# A nanobody against an arginine-rich winged helix

Arginine is the signature residue of this site, appearing in its helices, strands and loops. The target is an ArnR1-like winged helix-turn-helix domain-containing protein from a Candidatus Bathyarchaeota archaeon, and the binder is a nanobody. All structures and binding effects here are computed, not measured.

Target: MSRGVRRKTILPETAEVFYKGRWIKASEIVPERVPKTKIEEARNEIVRRVISEIQSSSESSLTRPELIKICEDVSKERGLKRRVNYRFLLERGILGRLKGTRRYFLTEKAKEIYPELFAS

Starting nanobody: QVQLVESGGGLVQAGGSLRLSCAASRSIDNFAYIGWYRQAPGKQRELVADIDFQGNPSYADSVKGRFTIARDNAKNTAYLQMNSLKPEDTAVYYCNADDFDYPGDGLWGQGTQVTVSS

Structure prediction before any mutation:
């Protein structure tokens, strides 16, 4: 099979395309993608604050509203278009919900991963 | 806006069974947990059972072994199978769920009456 001489047609950057309900220039299409490092930096800050808040709490734990508040604050401070929520804390095993309660506690895995945050 | 619609309550004799359903108006994949509370007249609302986003169930001691919670993500529905019902299970059962992204006190269904006669 030989290579054909037929070119793929690429729109000029100034061409207008219909996108999300209006006509815009092709150069104005911006992917709604947050770089992974920016999201991970936000997640690391959330971890730091969650550990700090639990360590200073008389309950040694956080509620769902408290977790959401921390995630919202970090996401806003870092200018993220989409909020980073606390799901990753459960998926990574950093927090666990105590059976029969609505409270979240640090796991031993959290101390293994972030020993510097538990040193006193 | 997410809505929880409950069904499956009613009157049943002691030793009987009922199945409660809680249908969500959108995907339940992003629910951190979904489950039921119940409240009998003159008593505080108590957690009966829930199931988390990873499929791990949790039960109150008073219902363990008799009740089974399950979720069906394809139907956006949670189910509570209640077996070996006792008069003390009589209550209004409220579906409850918490979403990872929505703040506030969680999502609540309208409640369904379960009455167990002796």
């Amino acid at each position: 099979m030989s290579r054909g001489v037929r070119r793929k047609t690429i729109l000029p950057e100034t061409a207008e395309v219909f996108y999300k309900g209006r006509w815009i220039k092709a150069s104005e299409i911006v992917p709604e993608r947050v770089p992974k490092t920016k999201i991970e930096e936000a997640r690391n800050e959330i971890v730091r604050r969650v550990i700090s808040e639990i360590q200073s709490s008389s309950e040694s734990s956080l509620t769902r509203p408290e977790l959401i508040k921390i995630c919202e604050d970090v996401s806003k401070e870092r200018g993220l278009k989409r909020r980073v929520n606390y799901r990753f804390l459960l998926e990574r095993g950093i927090l666990g919900r105590l059976k029969g309660t609505r409270r979240y506690f640090l796991t031993e895995k959290a101390k293994e991963i972030y020993p510097e945050l538990f040193a006193s | 806006q997410v809505q929880l619609v409950e069904s499956g309550g009613g009157l049943v004799q002691a030793g009987g069974s009922l199945r409660l359903s809680c249908a969500a108006s959108r995907s339940i994949d992003n629910f951190a947990y979904i489950g039921w509370y119940r409240q009998a007249p003159g008593k505080q609302r108590e957690l009966v059972a829930d199931i988390d986003f990873q499929g791990n169930p949790s039960y109150a001691d008073s219902v363990k072994g008799r009740f089974t919670i399950a979720r069906d993500n394809a139907k956006n529905t949670a189910y509570l199978q209640m077996n070996s019902l006792k008069p003390e299970d009589t209550a209004v059962y409220y579906c409850n769920a918490d979403d990872f992204d929505y703040p506030g006190d969680g999502l609540w269904g309208q409640g369904t009456q379960v009455t167990v006669s002796s």

Numbering runs sequentially along each chain, not by an antibody scheme. Replacements are always in the binder, and each mutant is built on and compared with the best design so far.

## F to I at position 100, G to Y at position 104

In CDR3, F100 packs against target N85, Y86, R87 and L90, while G104 makes a backbone hydrogen bond to target R64. What do these replacements do to binding?

Prediction: They impair it, so the starting design stays. The binder shifts, with I100 against target I68 and the new tyrosine bonding to target E91. Other bonds to target R64 and R102 break. Either replacement could be responsible.

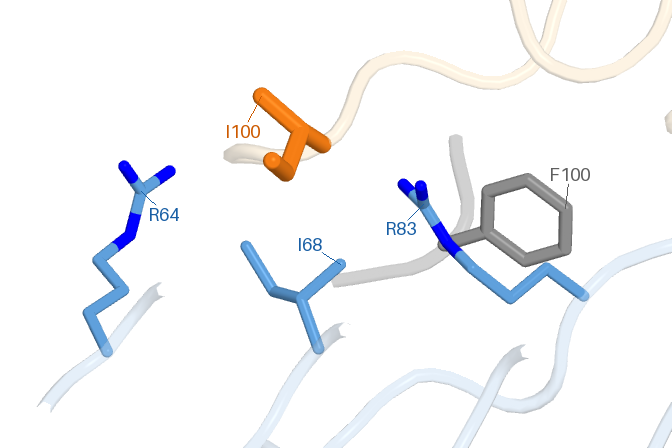
F to I at position 100 near target R64, I68 and R83, with the old binder laid onto the new pose (old side chain gray, new orange, target blue). The close-ups each come from a single predicted structure, whose polar contacts are dashed; the text counts only contacts that most of the models share.

## F to Y at position 53, S to T at position 58

In CDR2, F53 rests on target R87, L90 and E91, and S58 grazes target K99 and G100. Is this mutant worth pursuing?

Prediction: No, it binds far worse and is dropped. No reliable pose emerges. The added hydroxyl at 53 may suit that patch poorly, but the threonine cannot be excused.

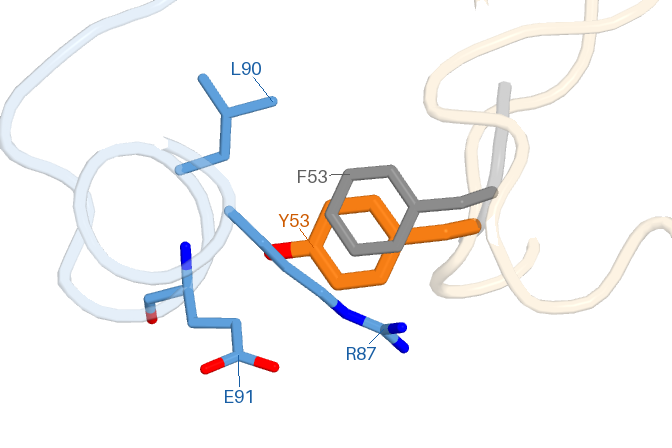
F to Y at position 53, with target R87, L90 and E91.

## A to E at position 32, Y to W at position 33

In CDR1, A32 just brushes target Y86. Y33 packs on target R97 and R102, hydrogen-bonding to the latter. Would this mutant hold the target more firmly?

Prediction: Yes, and both replacements carry forward. E32 hydrogen-bonds to target Y86 and Y104, packs against them and L90, and forms a salt bridge with R97. W33 keeps the packing on R97. An acid plausibly suits these hydroxyl and positively charged partners, though the pair shares the credit.

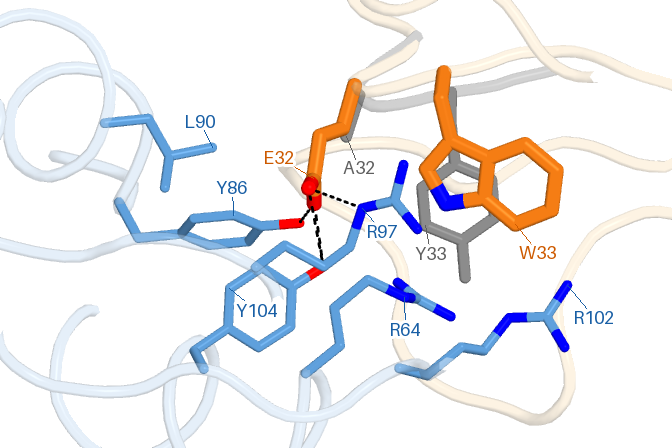
A to E at position 32 and Y to W at position 33, with target Y86, R97, R102 and Y104.

## Y to F at position 59, P to Y at position 103

Y59 in CDR2 hardly reaches target K99, and P103 in CDR3 lies against target P65 and I68. How would these replacements change engagement?

Prediction: It stays about the same, and neither is kept. F59 has no lasting contact, while Y103 packs on target I68 and hydrogen-bonds to E72 and R83. The contacts do not explain why these extra bonds bring no gain.

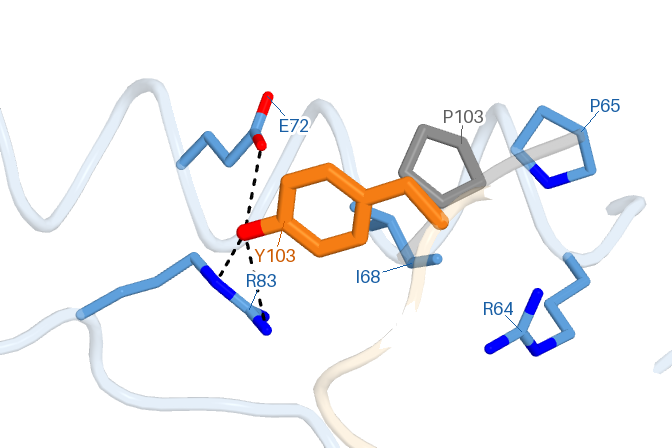
P to Y at position 103, with target P65, I68, E72 and R83.

## E to Y at position 32, D to G at position 98

E32 bonds to target Y86, Y104 and R97. D98 in CDR3 forms salt bridges with target R64 and R102. What happens to binding with this pair?

Prediction: It gets far weaker, and the mutant is discarded. It has no dependable pose. Removing two acids from such a positive surface is the likely cause, though their shares cannot be separated.

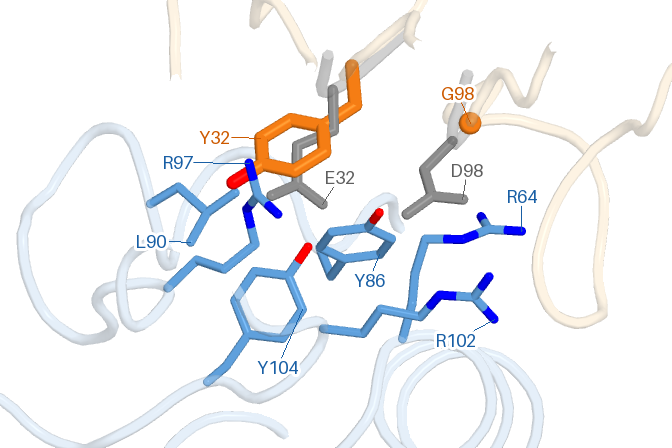
E to Y at position 32 and D to G at position 98, with target R64, Y86, R97, R102 and Y104.

## Y to G at position 102

The binder's Y102, in CDR3, hydrogen-bonds to target R64 through its backbone. What does glycine here do to binding?

Prediction: It enhances binding and carries forward. G102 itself makes little contact, but the backbones of binder F100 and P103 now bond to target R83 and R64 respectively, and binder N30 bonds to target R87. Glycine's flexibility probably lets the loop settle more closely.

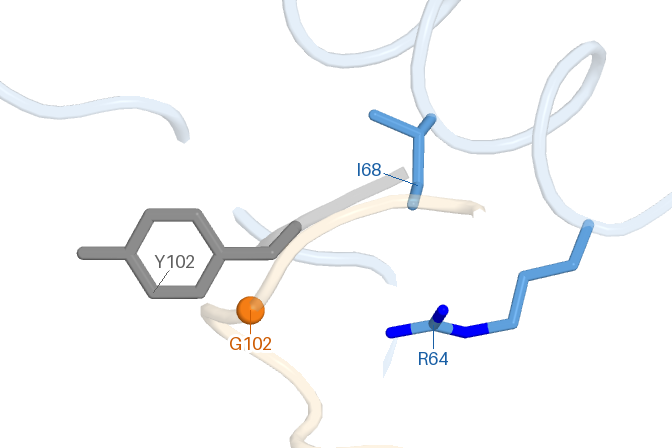
Y to G at position 102, with target R64 and I68.

## E to D at position 32

E32 hydrogen-bonds to target Y86 and Y104, packs on L90 and pairs with R97. Is the shorter acid worth pursuing?

Prediction: Not for binding, which is about unchanged, so E32 stays. D32 keeps both hydrogen bonds but loses the salt bridge and some packing, while binder G102 gains backbone bonds. The bonds to the tyrosines may matter more than the bridge.

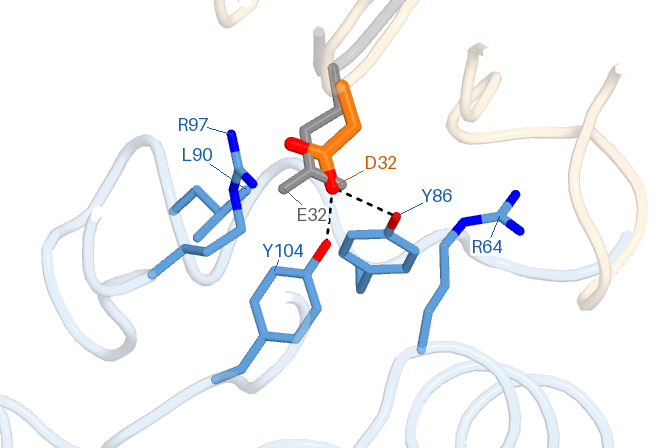
E to D at position 32, with target Y86, L90, R97 and Y104.

## D to N at position 98, G to A at position 102

D98 bridges target R64 and R102, while G102 lightly touches target R64, I68 and R83. Would this mutant grip more firmly?

Prediction: No, less firmly, and it is set aside. N98 hydrogen-bonds to R64, but both salt bridges vanish. A102 takes up a backbone bond to R64 as binder P103 loses one. Lost charge is a likely cause, although a stiffer loop could contribute.

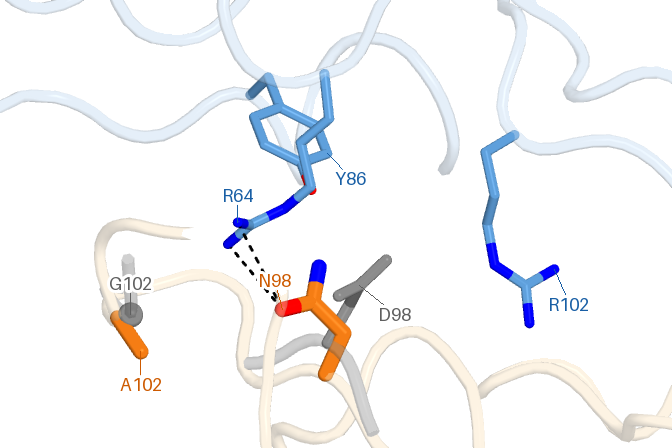
D to N at position 98 and G to A at position 102, with target R64, Y86 and R102.

## S to Y at position 58, D to W at position 101

S58 sits against target K99. D101 in CDR3 hydrogen-bonds to target N85 and, through its backbone, to R83. How would two aromatic replacements change engagement?

Prediction: They weaken it, so the mutant is dropped. Y58 covers target K99 and G100. W101 packs on target R82 and N85 and keeps the backbone bond, but loses the bond to N85. Packing may be a poor substitute for an acid along this basic loop.

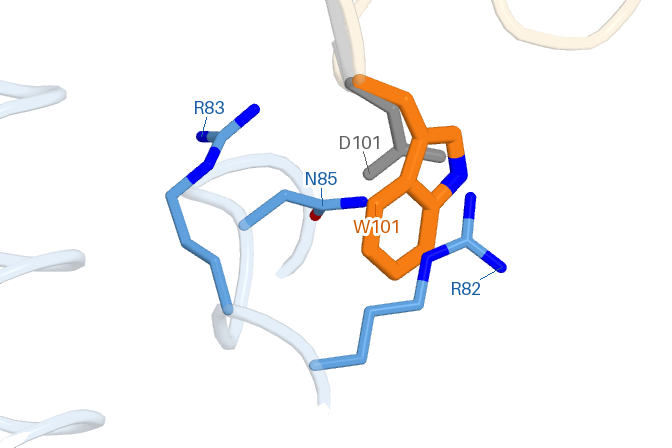
D to W at position 101, with target R82, R83 and N85.

## E to L at position 32, G to W at position 104

E32 ties together target Y86, Y104 and R97, and the binder's G104 offers its backbone to target R64. What happens to binding with these replacements?

Prediction: It gets much weaker, and neither is kept. The mutant cannot be placed with confidence. Leucine cannot make the acid's bonds and tryptophan may crowd CDR3, so either could be at fault.

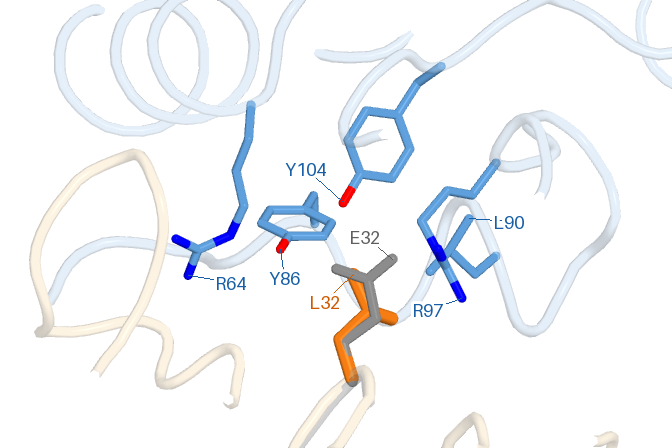
E to L at position 32, laid onto the earlier design's pose, with target Y86, L90, R97 and Y104.

## E to I at position 32

Besides its polar bonds, E32 packs on target Y86, L90 and Y104. What does isoleucine alone do to binding?

Prediction: It impairs binding severely, so E32 remains. No trustworthy pose is found. This single replacement suggests that a bulky nonpolar group fits badly where the target's tyrosine hydroxyls need a partner.

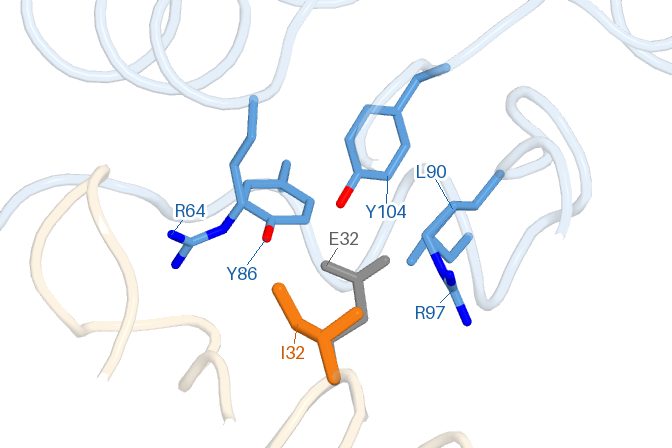
E to I at position 32, laid onto the earlier design's pose, with target Y86, L90, R97 and Y104.

## D to N at position 52

D52 in CDR2 forms a salt bridge with target K99. Is the neutral mutant worth pursuing?

Prediction: Not for binding, which barely changes, so D52 stays. N52 makes no persistent contact, and binder E32 also loses its bridge to target R97. The pairing with K99 may be worth little because water competes well for a flexible loop lysine.

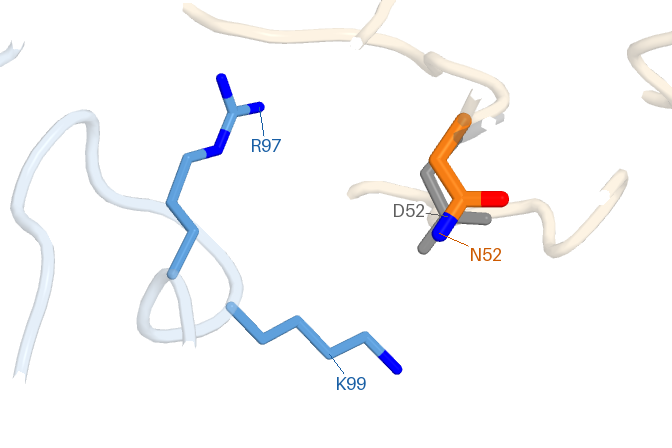
D to N at position 52, with target R97 and K99.

## F to L at position 53

F53 lies across target R87, L90 and E91, all helix residues. Would leucine hold on more firmly?

Prediction: No, less firmly, and F53 is retained. L53 only skims R87, and binder N96 loses its bond to target R102, though new bonds form elsewhere. The broad ring probably covers this helix face in a way leucine cannot.

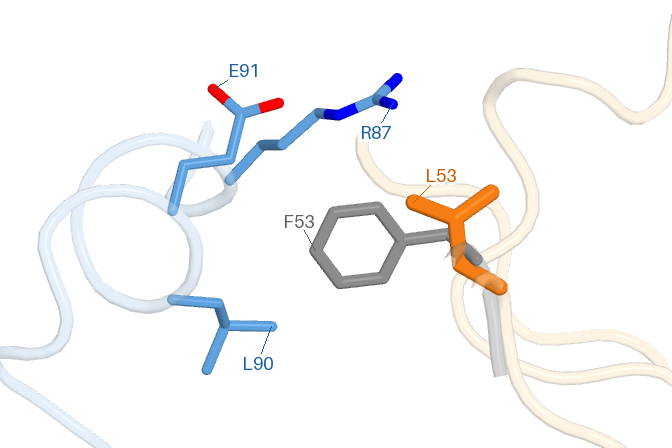
F to L at position 53, with target R87, L90 and E91.

## W to L at position 33, S to Y at position 58

W33 packs on target R97 and R102, and S58 on target K99. How would these replacements change engagement?

Prediction: They strengthen it, and both carry forward. L33 touches both arginines, and Y58 extends to target G100. Binder D50 gains a salt bridge with target R102, perhaps because leucine leaves more room, and binder G102 bonds to target R83. Neither replacement is isolated, but Y58's presence here points to W101 as the earlier liability.

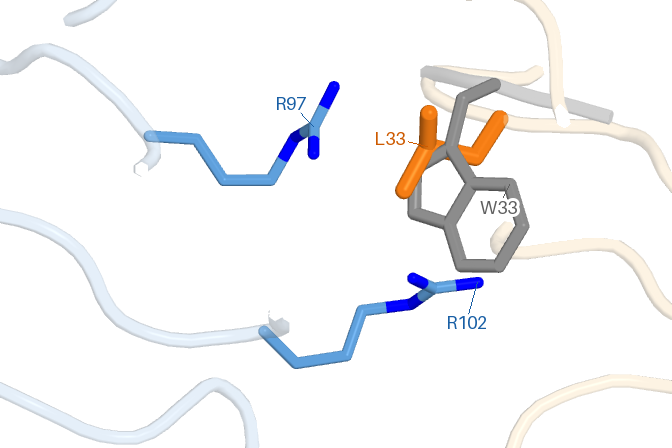
W to L at position 33, with target R97 and R102.

## L to V at position 33, F to M at position 100

L33 contacts target R97 and R102, while F100 spreads over target N85, Y86, R87 and L90. What happens to binding with this pair?

Prediction: It gets weaker, and the mutant is dropped. V33 no longer reaches R102, and M100 misses L90. Each gives up some packing, which probably accounts for the loss.

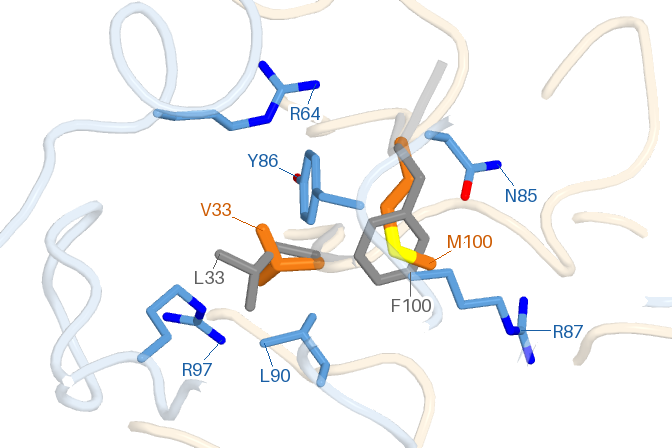
F to M at position 100 and L to V at position 33, with the old binder laid onto the new pose, near target Y86, R87, L90 and R97.

## E to V at position 32, N to E at position 96

E32 bonds to target Y86, Y104 and R97, and N96 in CDR3 hydrogen-bonds to target R102. What do these replacements do to binding?

Prediction: They impair it greatly, and neither is kept. E96 forms a salt bridge with R102, but V32 merely packs on Y86. Given the isoleucine result, valine is the likelier cause.

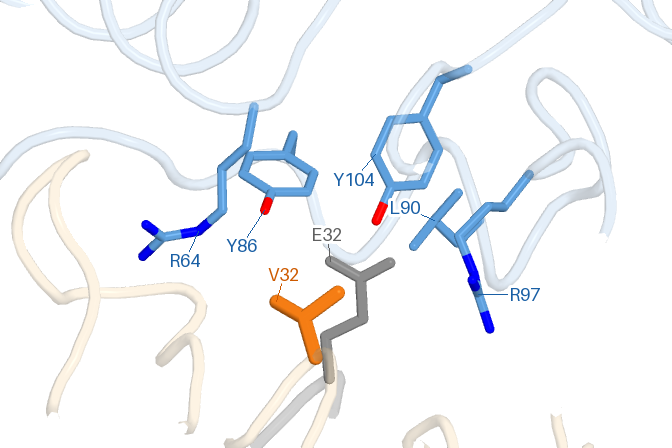
E to V at position 32, with target Y86, L90, R97 and Y104.

## The best design overall

The best design has E32, L33, Y58 and G102 in place of the original residues. It is predicted to bind far better than the start, with a confidently modelled interface.

Final nanobody: QVQLVESGGGLVQAGGSLRLSCAASRSIDNFELIGWYRQAPGKQRELVADIDFQGNPYYADSVKGRFTIARDNAKNTAYLQMNSLKPEDTAVYYCNADDFDGPGDGLWGQGTQVTVSS

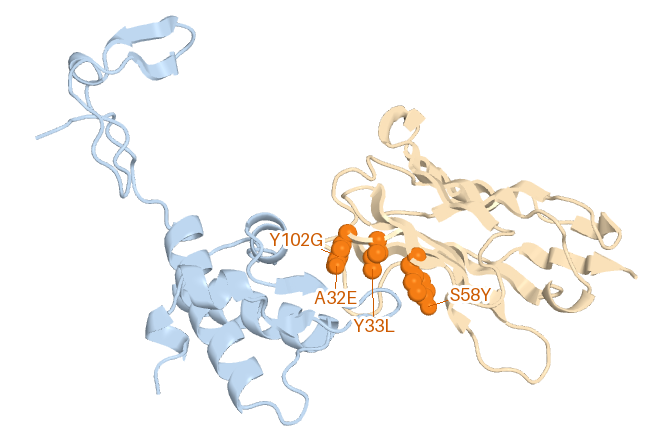
The final complex, with the target pale blue, the binder pale orange and the changed side chains as orange spheres.

## What this target wants

The predictions favor an acid, E or D, at binder position 32, hydrogen-bonding to target Y86 and Y104. They favor keeping D98 between target R64 and R102, and D101 beside target N85, although these were changed only in pairs. The salt bridge from binder D52 appears dispensable.

For packing, they favor phenylalanine at binder positions 53 and 100, against target R87 and L90, and the combination of binder L33 on the arginines with Y58 over target K99 and G100. Glycine at binder position 102 seems to help the CDR3 backbone meet target R64 and R83.

Above all, the predictions argue against bulky nonpolar residues at position 32. With less certainty, they also discourage large aromatics at binder positions 101 and 104, and any departure from the two phenylalanines.